# Fitting a nanobody to a clostridial helix-turn-helix protein

A tyrosine sits on one helix of this target, a helix-turn-helix protein from Clostridia, offering a binder both an aromatic ring to lean on and a hydroxyl to hydrogen bond with. The binder in this run was a 120-residue nanobody. All structures and binding effects described here were inferred by computation, and none was observed in an experiment.

Target sequence: MERPRFDIVASGERMREIRRQRNISVKQVMEYMGFESTQAVYKWEAGKCYPQADNLVALAILYNVSPMELLVEEDRVSSSSCLWGNLFAA

Starting nanobody: DVQLVESGGGLVQPGGSLRLSCAASGDLSGILEMGWYRQAPGKQRELVATIQDEGDTLYADSVKGRFTISRDNAKNTVYLQMNSLRPEDTAVYYCNAFKLGYSGELVDYWGQGTLVTVSS

The predicted pose of the binder on its target:
């Protein structure tokens, strides 16, 4: 069995999608987490970093999903995304 | 990429009011939030108020009930209405924009600052 690889950008988009489906604002997530600003939530959703493990679990609880639902596995069939496989096709 | 121009700072007596303006220009797509920070001499820059692209507003506890952030999308301008001003509100106020670029980078843009002095 291969170790799964996760797509950080797709996972961030998934987090944002679930949040919006629940009608939860970025401010509400910030307040729930006890953060002083919204920037960490935006960084997660933009795929700049993952939530640390405790934050990932807290987020899953807030959204009423499994933590695994907040992450998206990397597509193992190589899709030539315009950024990776199509740099020169721009 | 984004240029921010503040105006509206000045000298005011305690209990007075000022309205700060921040006009944004350039490539404004991808702005996630805009807001105001302030820095008093010898202190760290601190958040005053932000407005998010989804419409929510956030205020520092020290300014709640006295300051109101708003935007005019037709003019690409964010405002800070400051009422019931106190000497401790004296600072340079900076406009900030937090933007997601088309390549996925997160970038802060800052204005040059506008001085607010509340003199007792």
């Amino acid at each position: 069995m291969e170790r799964p690889r996760f797509d950080i950008v797709a996972s961030g988009e998934r987090m944002r999608e679930i949040r919006r489906q629940r009608n939860i604002s970025v401010k509400q997530v910030m307040e729930y987490m006890g953060f002083e600003s919204t920037q960490a939530v935006y960084k997660w959703e933009a795929g700049k970093c993952y939530p640390q493990a405790d934050n990932l679990v807290a987020l899953a609880i807030l959204y009423n999903v499994s933590p695994m639902e907040l992450l998206v596995e990397e597509d193992r069939v190589s899709s030539s995304s315009c950024l990776w496989g199509n740099l020169f096709a721009a | 990429d984004v240029q921010l121009v503040e105006s509206g700072g000045g000298l005011v007596q305690p209990g007075g009011s000022l309205r700060l303006s921040c006009a944004a220009s350039g490539d404004l797509s991808g702005i996630l939030e805009m807001g105001w920070y302030r820095q008093a001499p010898g202190k760290q820059r601190e958040l005053v108020a932000t407005i998010q692209d989804e419409g929510d507003t956030l205020y520092a506890d020290s300014v709640k009930g006295r300051f109101t952030i708003s935007r005019d999308n037709a003019k690409n301008t964010v405002y800070l209405q400051m009422n019931s001003l106190r000497p401790e509100d004296t600072a340079v106020y900076y406009c900030n924009a937090f933007k997601l670029g088309y390549s996925g980078e997160l970038v802060d843009y800052w204005g040059q600052g506008t001085l607010v002095t509340v003199s007792s």

Nanobody numbering runs sequentially along the chain. In the starting model, that tyrosine, Y42, lay against the binder's L32 in CDR1 and F98 in CDR3. CDR2 met the target's R19, R20, S25, K27, M30 and T38, while CDR3 also reached Q39, K43, A46 and K48.

A script chose the mutations, all in the nanobody, and each round was built on and compared with the best design so far.

## Round 1: L32T/D53E

L32T/D53E ranked far worse. In CDR1, L32 had rested against the target's Y42 and hydrogen bonded to it through its backbone, while D53 in CDR2 only grazed that tyrosine. The variant could not be placed reliably. Threonine offers less hydrophobic surface than leucine, a possible cause, but the longer acid at 53 may also have mattered.

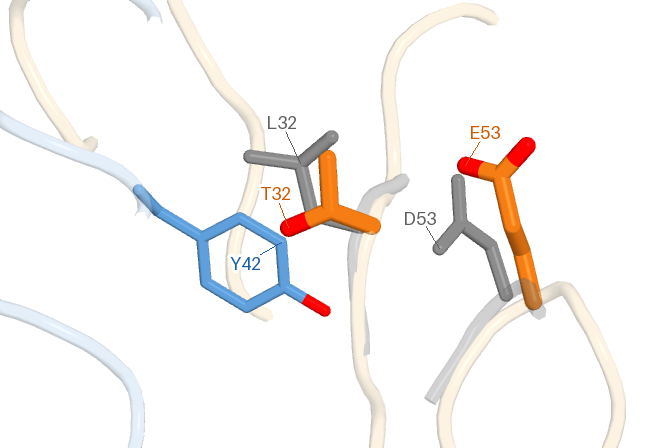
L32T and D53E by the target's Y42, overlaid on the earlier pose, with old side chains gray, new ones orange and target residues blue. In every panel, a dashed line is a polar contact in that particular model; some don't hold up in repeat predictions, and the text doesn't count them.

## Round 2: D56T/G104D

D56T/G104D also ranked far worse. D56 in CDR2 had hydrogen bonded to the target's S25 and lain against K27, whose positive charge suits an acid. G104 in CDR3 had a backbone hydrogen bond to the target's K48. No dependable complex emerged, perhaps because threonine removed the charge or because the loop needed glycine's flexibility.

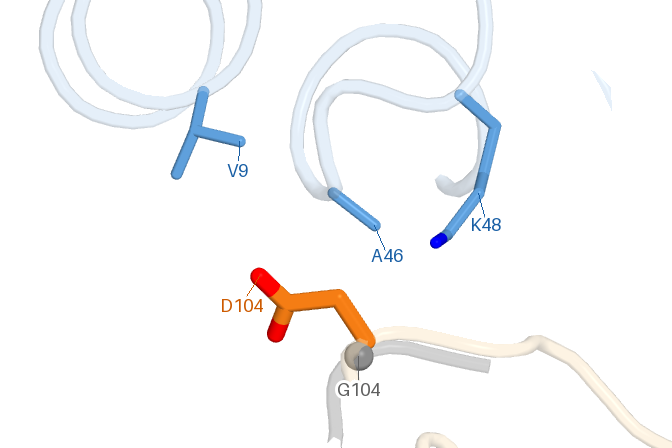
G104D overlaid on the earlier pose, with the target's V9, A46 and K48.

## Round 3: Q52N/E105D

Q52N/E105D ranked better and became the best design so far. Each mutation shortened a side chain by one carbon. In CDR2, Q52 had leaned on the target's T38, whereas N52 hydrogen bonded to Y42. Position 105 in CDR3 only brushed the target's K48, before and after.

The binder's E54 also gained a hydrogen bond to the backbone of the target's V26, while L32 lost its backbone bond to Y42. The shorter amide's fit to the tyrosine is a plausible explanation, though neither mutation was tested alone.

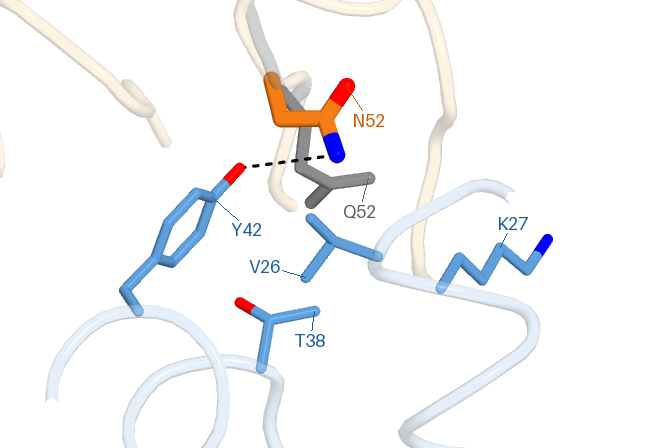
Q52N with the target's V26, K27, T38 and Y42.

## Round 4: D56N/L100V

With D56N/L100V, the design ranked far worse. Asparagine keeps the shape of D56 but drops its charge beside the target's S25 and K27, and L100 in CDR3 had hardly touched A46. The model found no convincing arrangement. Since L100 made so little contact, the lost charge is the more natural suspect.

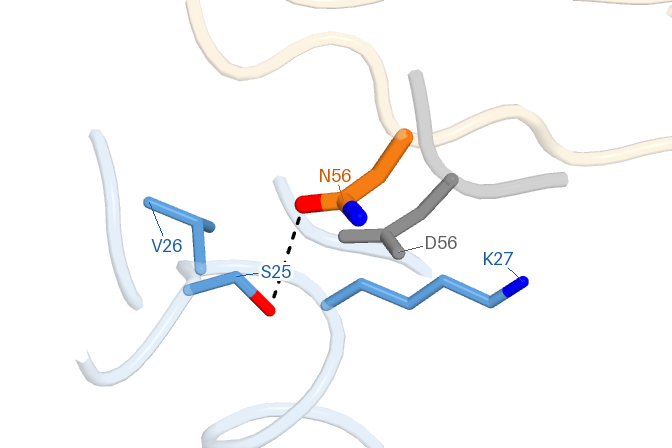
D56N beside the target's S25, V26 and K27.

## Round 5: L32V/G104D

L32V/G104D ranked worse. It shortened the leucine lying on the target's Y42 and replaced the glycine whose backbone bonded to K48, leaving the binding mode uncertain. An acid near a lysine looks attractive on paper, but neither pairing with G104D had helped.

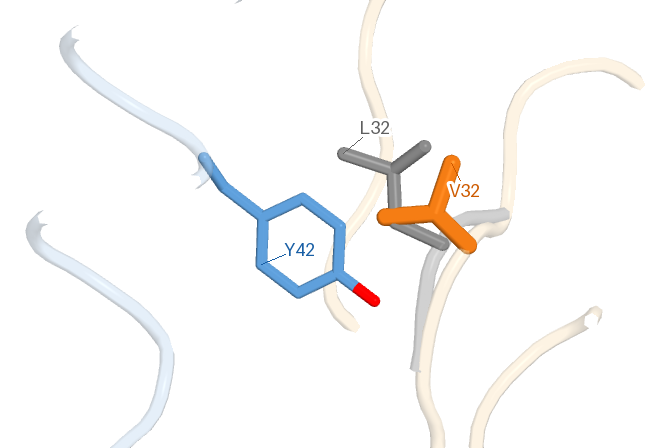
L32V overlaid on the earlier pose next to the target's Y42.

## Round 6: D56G/L100P

The pair D56G/L100P ranked far worse. Glycine removed the side chain that met the target's S25 and K27, and proline constrained the CDR3 backbone near A46. Either could have disturbed its loop, and no trustworthy complex was predicted.

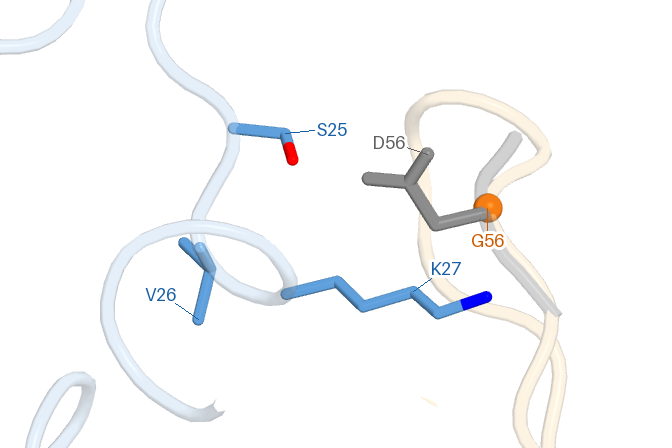
D56G overlaid on the earlier pose, with the target's S25, V26 and K27.

## Round 7: L32F/F98H

L32F/F98H ranked far worse. Both original residues had pressed against the target's Y42, with F98 also covering Q39. The variant lacked a reliable placement, so added bulk at 32 or a more polar ring at 98 may have spoiled the fit around the tyrosine.

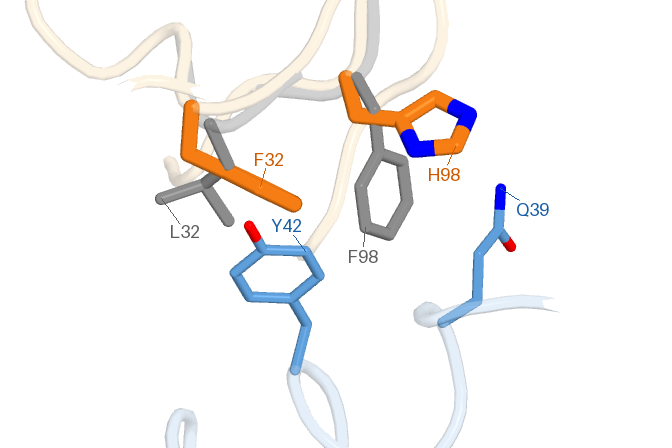
L32F and F98H overlaid on the earlier pose by the target's Q39 and Y42.

## Round 8: D56G/L58R

Combining D56G with L58R gave a design that ranked far worse. L58 in CDR2 had rested on the target's M30, and D56 on S25 and K27. Removing an acid and adding a base made this loop more positive near a lysine, which might explain why no credible complex formed in the model.

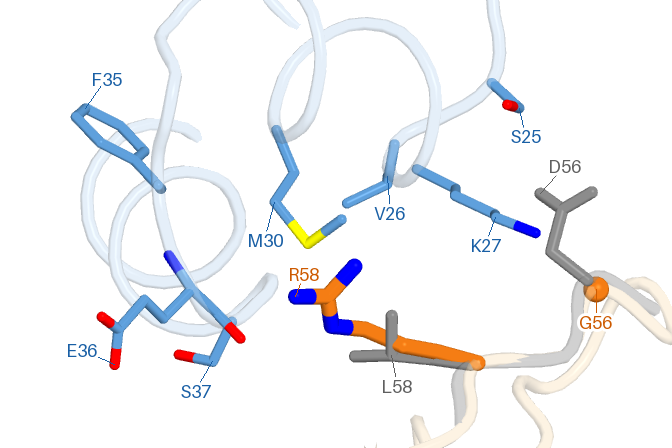
D56G and L58R overlaid on the earlier pose, with the target's S25, K27, M30 and nearby residues.

## Round 9: F98V/D108Y

The CDR3 pair F98V/D108Y ranked worse. F98 had covered the target's Q39 and Y42, but the smaller valine kept no consistent contact. Y108 hydrogen bonded to Q39, which D108 had only skimmed.

Elsewhere, the binder's A24 reached the target's F88, E54 formed a salt bridge with R16, and L58 met K27. However, E54 lost its bond to the V26 backbone, and D56 left S25 and K27. The new contacts apparently did not make up for the old ones.

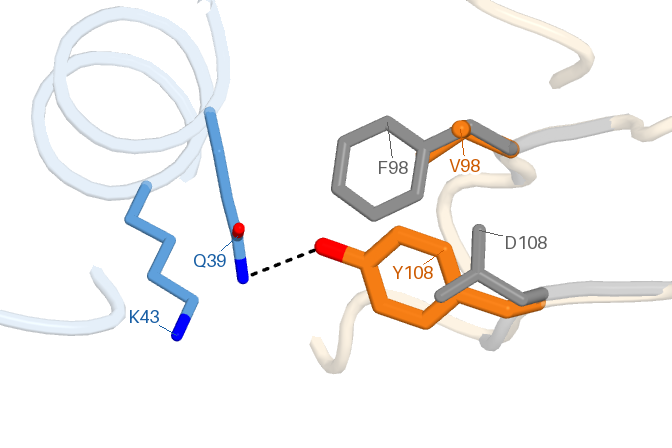
F98V and D108Y by the target's Q39 and K43, with the old binder overlaid on the new pose.

## Round 10: D56Q/L58F

D56Q/L58F ranked far worse. It put a longer, neutral side chain by the target's S25 and K27 and a bulky ring by M30. The resulting complex was too uncertain to interpret, as with every earlier replacement of D56.

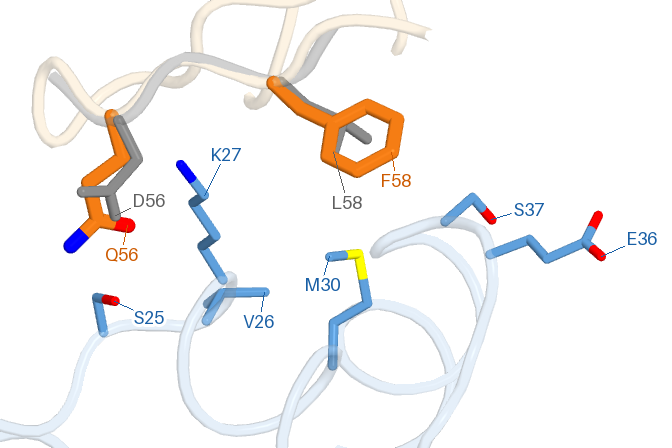
D56Q and L58F overlaid on the earlier pose, with the target's S25, K27, M30 and their neighbors.

## Round 11: N52F/D56Q

For N52F/D56Q, the ranking was again far worse. Phenylalanine cannot make the side-chain hydrogen bond that N52 had with the target's Y42, and glutamine replaced the acid by S25 and K27. With no reliable structure, the two effects could not be separated.

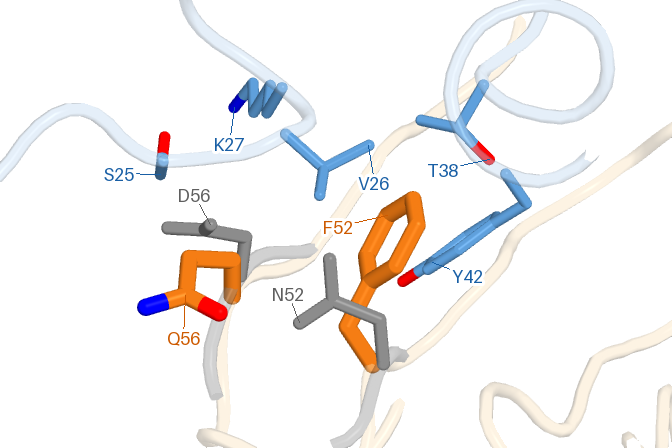
N52F and D56Q overlaid on the earlier pose, with the target's S25, V26, K27, T38 and Y42.

## Round 12: L100Y/G104E

L100Y/G104E ranked worse. Y100 settled against the target's A46, which leucine had scarcely reached, but the binder's L106 lost its own contact there. E104 kept the backbone bond to K48 without adding a salt bridge. The bigger side chains seem to have traded one contact for another, and the round 3 design remained the best so far.

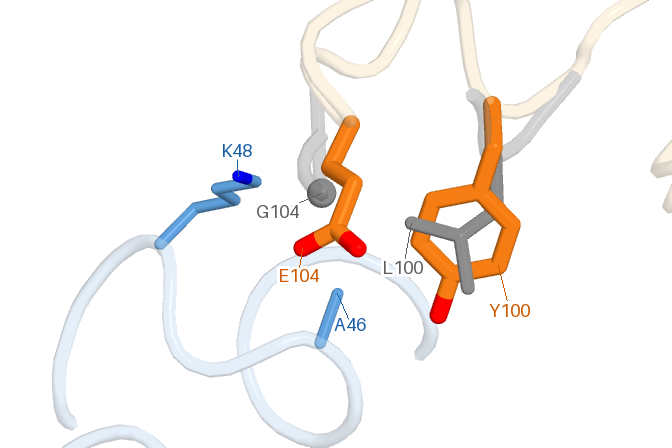
L100Y and G104E with the target's A46 and K48.

## Round 13: I31V/I51D

I31V/I51D ranked better and was carried forward. Neither position 31 in CDR1 nor position 51 in CDR2 touched the target consistently, before or after. The contacts do not explain this gain, although a change in loop shape is possible.

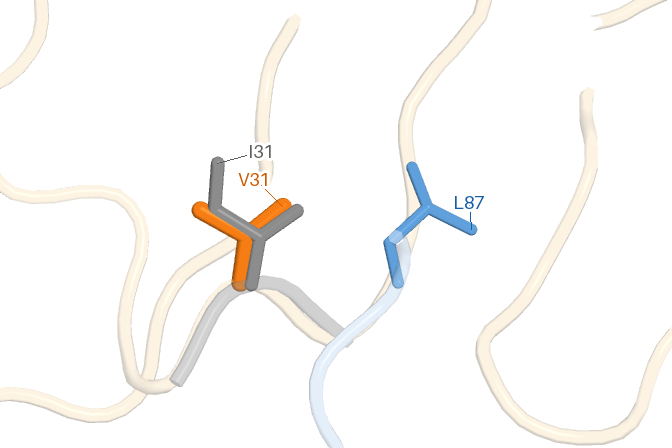
I31V near the target's L87, with the old binder overlaid on the new pose.

## Round 14: L58N/G101L

L58N/G101L ranked better, becoming the new best design so far. N58 kept the contact that leucine had with the target's M30 and added a hydrogen bond to the backbone of E36. A small amide plausibly suits this spot, where a hydrophobic side chain lies beside available loop backbone.

Position 101 in CDR3 made no lasting contact as either residue, while the binder's D108 gained a hydrogen bond to the target's Q39. An indirect contribution from L101 cannot be excluded.

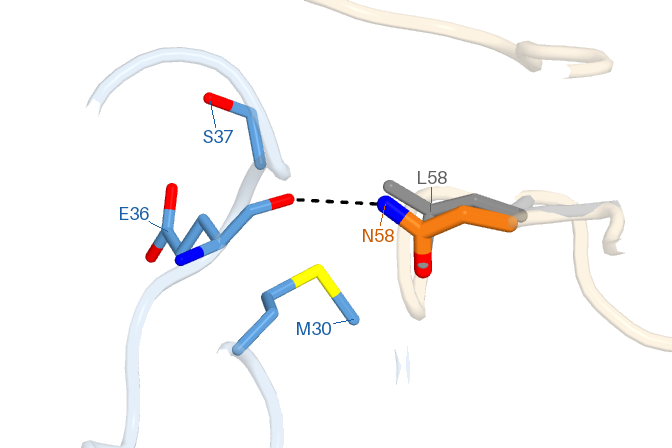
L58N with the target's M30, E36 and S37.

## Round 15: N52M/G104W

N52M/G104W ranked far worse. Methionine gave up the amide that bonded to the target's Y42. Tryptophan replaced a glycine that by now only skirted A46 and K48. The variant had no dependable placement, consistent with a lost hydrogen bond, a strained CDR3 or both.

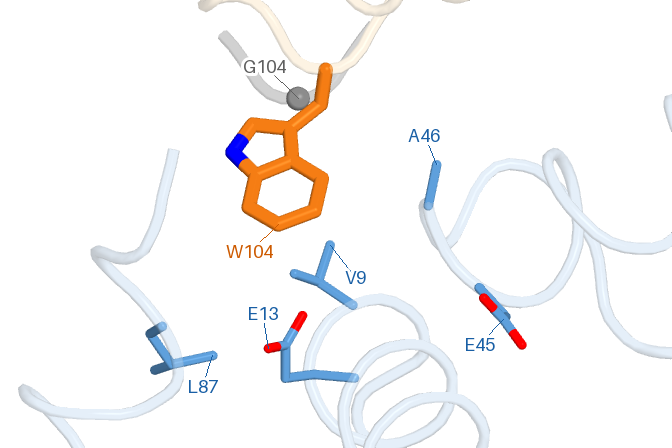
G104W with the target's V9, E13, E45, A46 and L87.

## Round 16: L28F/E33D

The CDR1 pair L28F/E33D ranked far worse, and the nanobody shifted on the target. L28 had nestled against the target's F88, but F28 held no stable contact. E33 had hydrogen bonded to T38, whereas the shorter D33 only grazed T38 and Y42.

The binder's V31 lost the packing and backbone-to-backbone hydrogen bond it had by then acquired with L87, and L32 came away from W84. Extra bulk at 28, reduced reach at 33 or both may have unseated the loop.

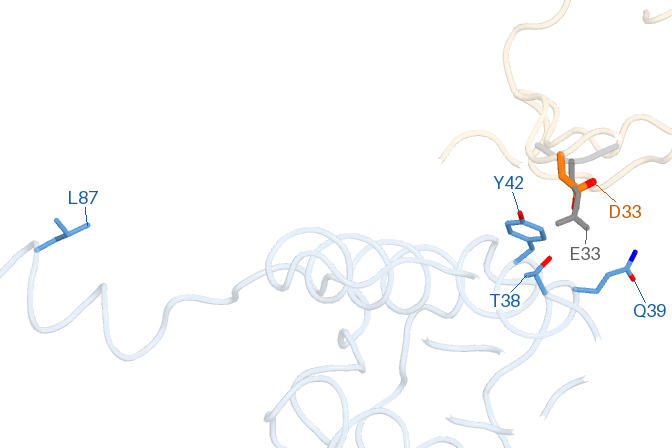
E33D with the target's T38, Q39, Y42 and L87.

## The overall best design

The round 14 design was the best overall. It carried I31V/I51D/Q52N/L58N/G101L/E105D, ranked far better than the start and had a confidently predicted interface.

Final nanobody: DVQLVESGGGLVQPGGSLRLSCAASGDLSGVLEMGWYRQAPGKQRELVATDNDEGDTNYADSVKGRFTISRDNAKNTVYLQMNSLRPEDTAVYYCNAFKLLYSGDLVDYWGQGTLVTVSS

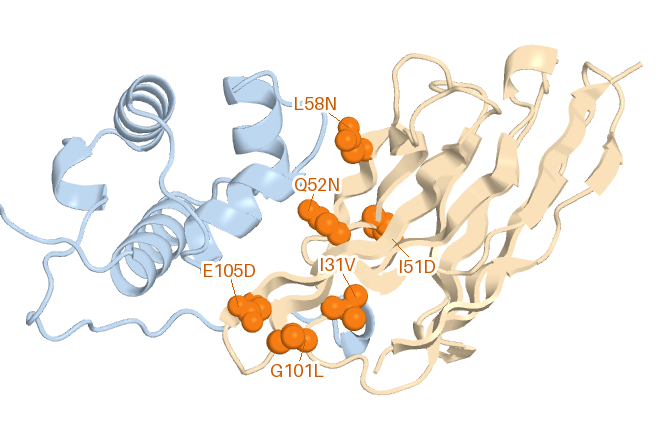
The final complex, with the target pale blue, the binder pale orange and side chains that differ from the start as orange spheres.

## What this target wants from a binder

The predictions favor surrounding the target's Y42 with hydrophobic side chains (L32, F98 and L106) and short polar ones that bond to it (N52 and D53). Nearby, the binder's E33 reached T38 and D108 reached Q39.

Along the target's R19 to K27 stretch, they favor acids: E54 for a salt bridge to R19, and D56 against S25 and K27. A small amide at 58 suited M30 and the E36 backbone, and D105 paired with K48 in the final model.

The target's hydrophobic W84, L87 and F88 were covered by the binder's A24, L28, V31, L32, M34 and L100, helped by the framework's R71, N73 and N76. The models favor keeping this largely nonpolar surface intact.

The predictions argue against replacing D56, L32, F98 or G104, putting hydrophobic residues at 52, or enlarging L28 while shortening E33. Because mutations always came in pairs, these are patterns rather than isolated effects, and the repeated decline without D56 is the most persuasive of them.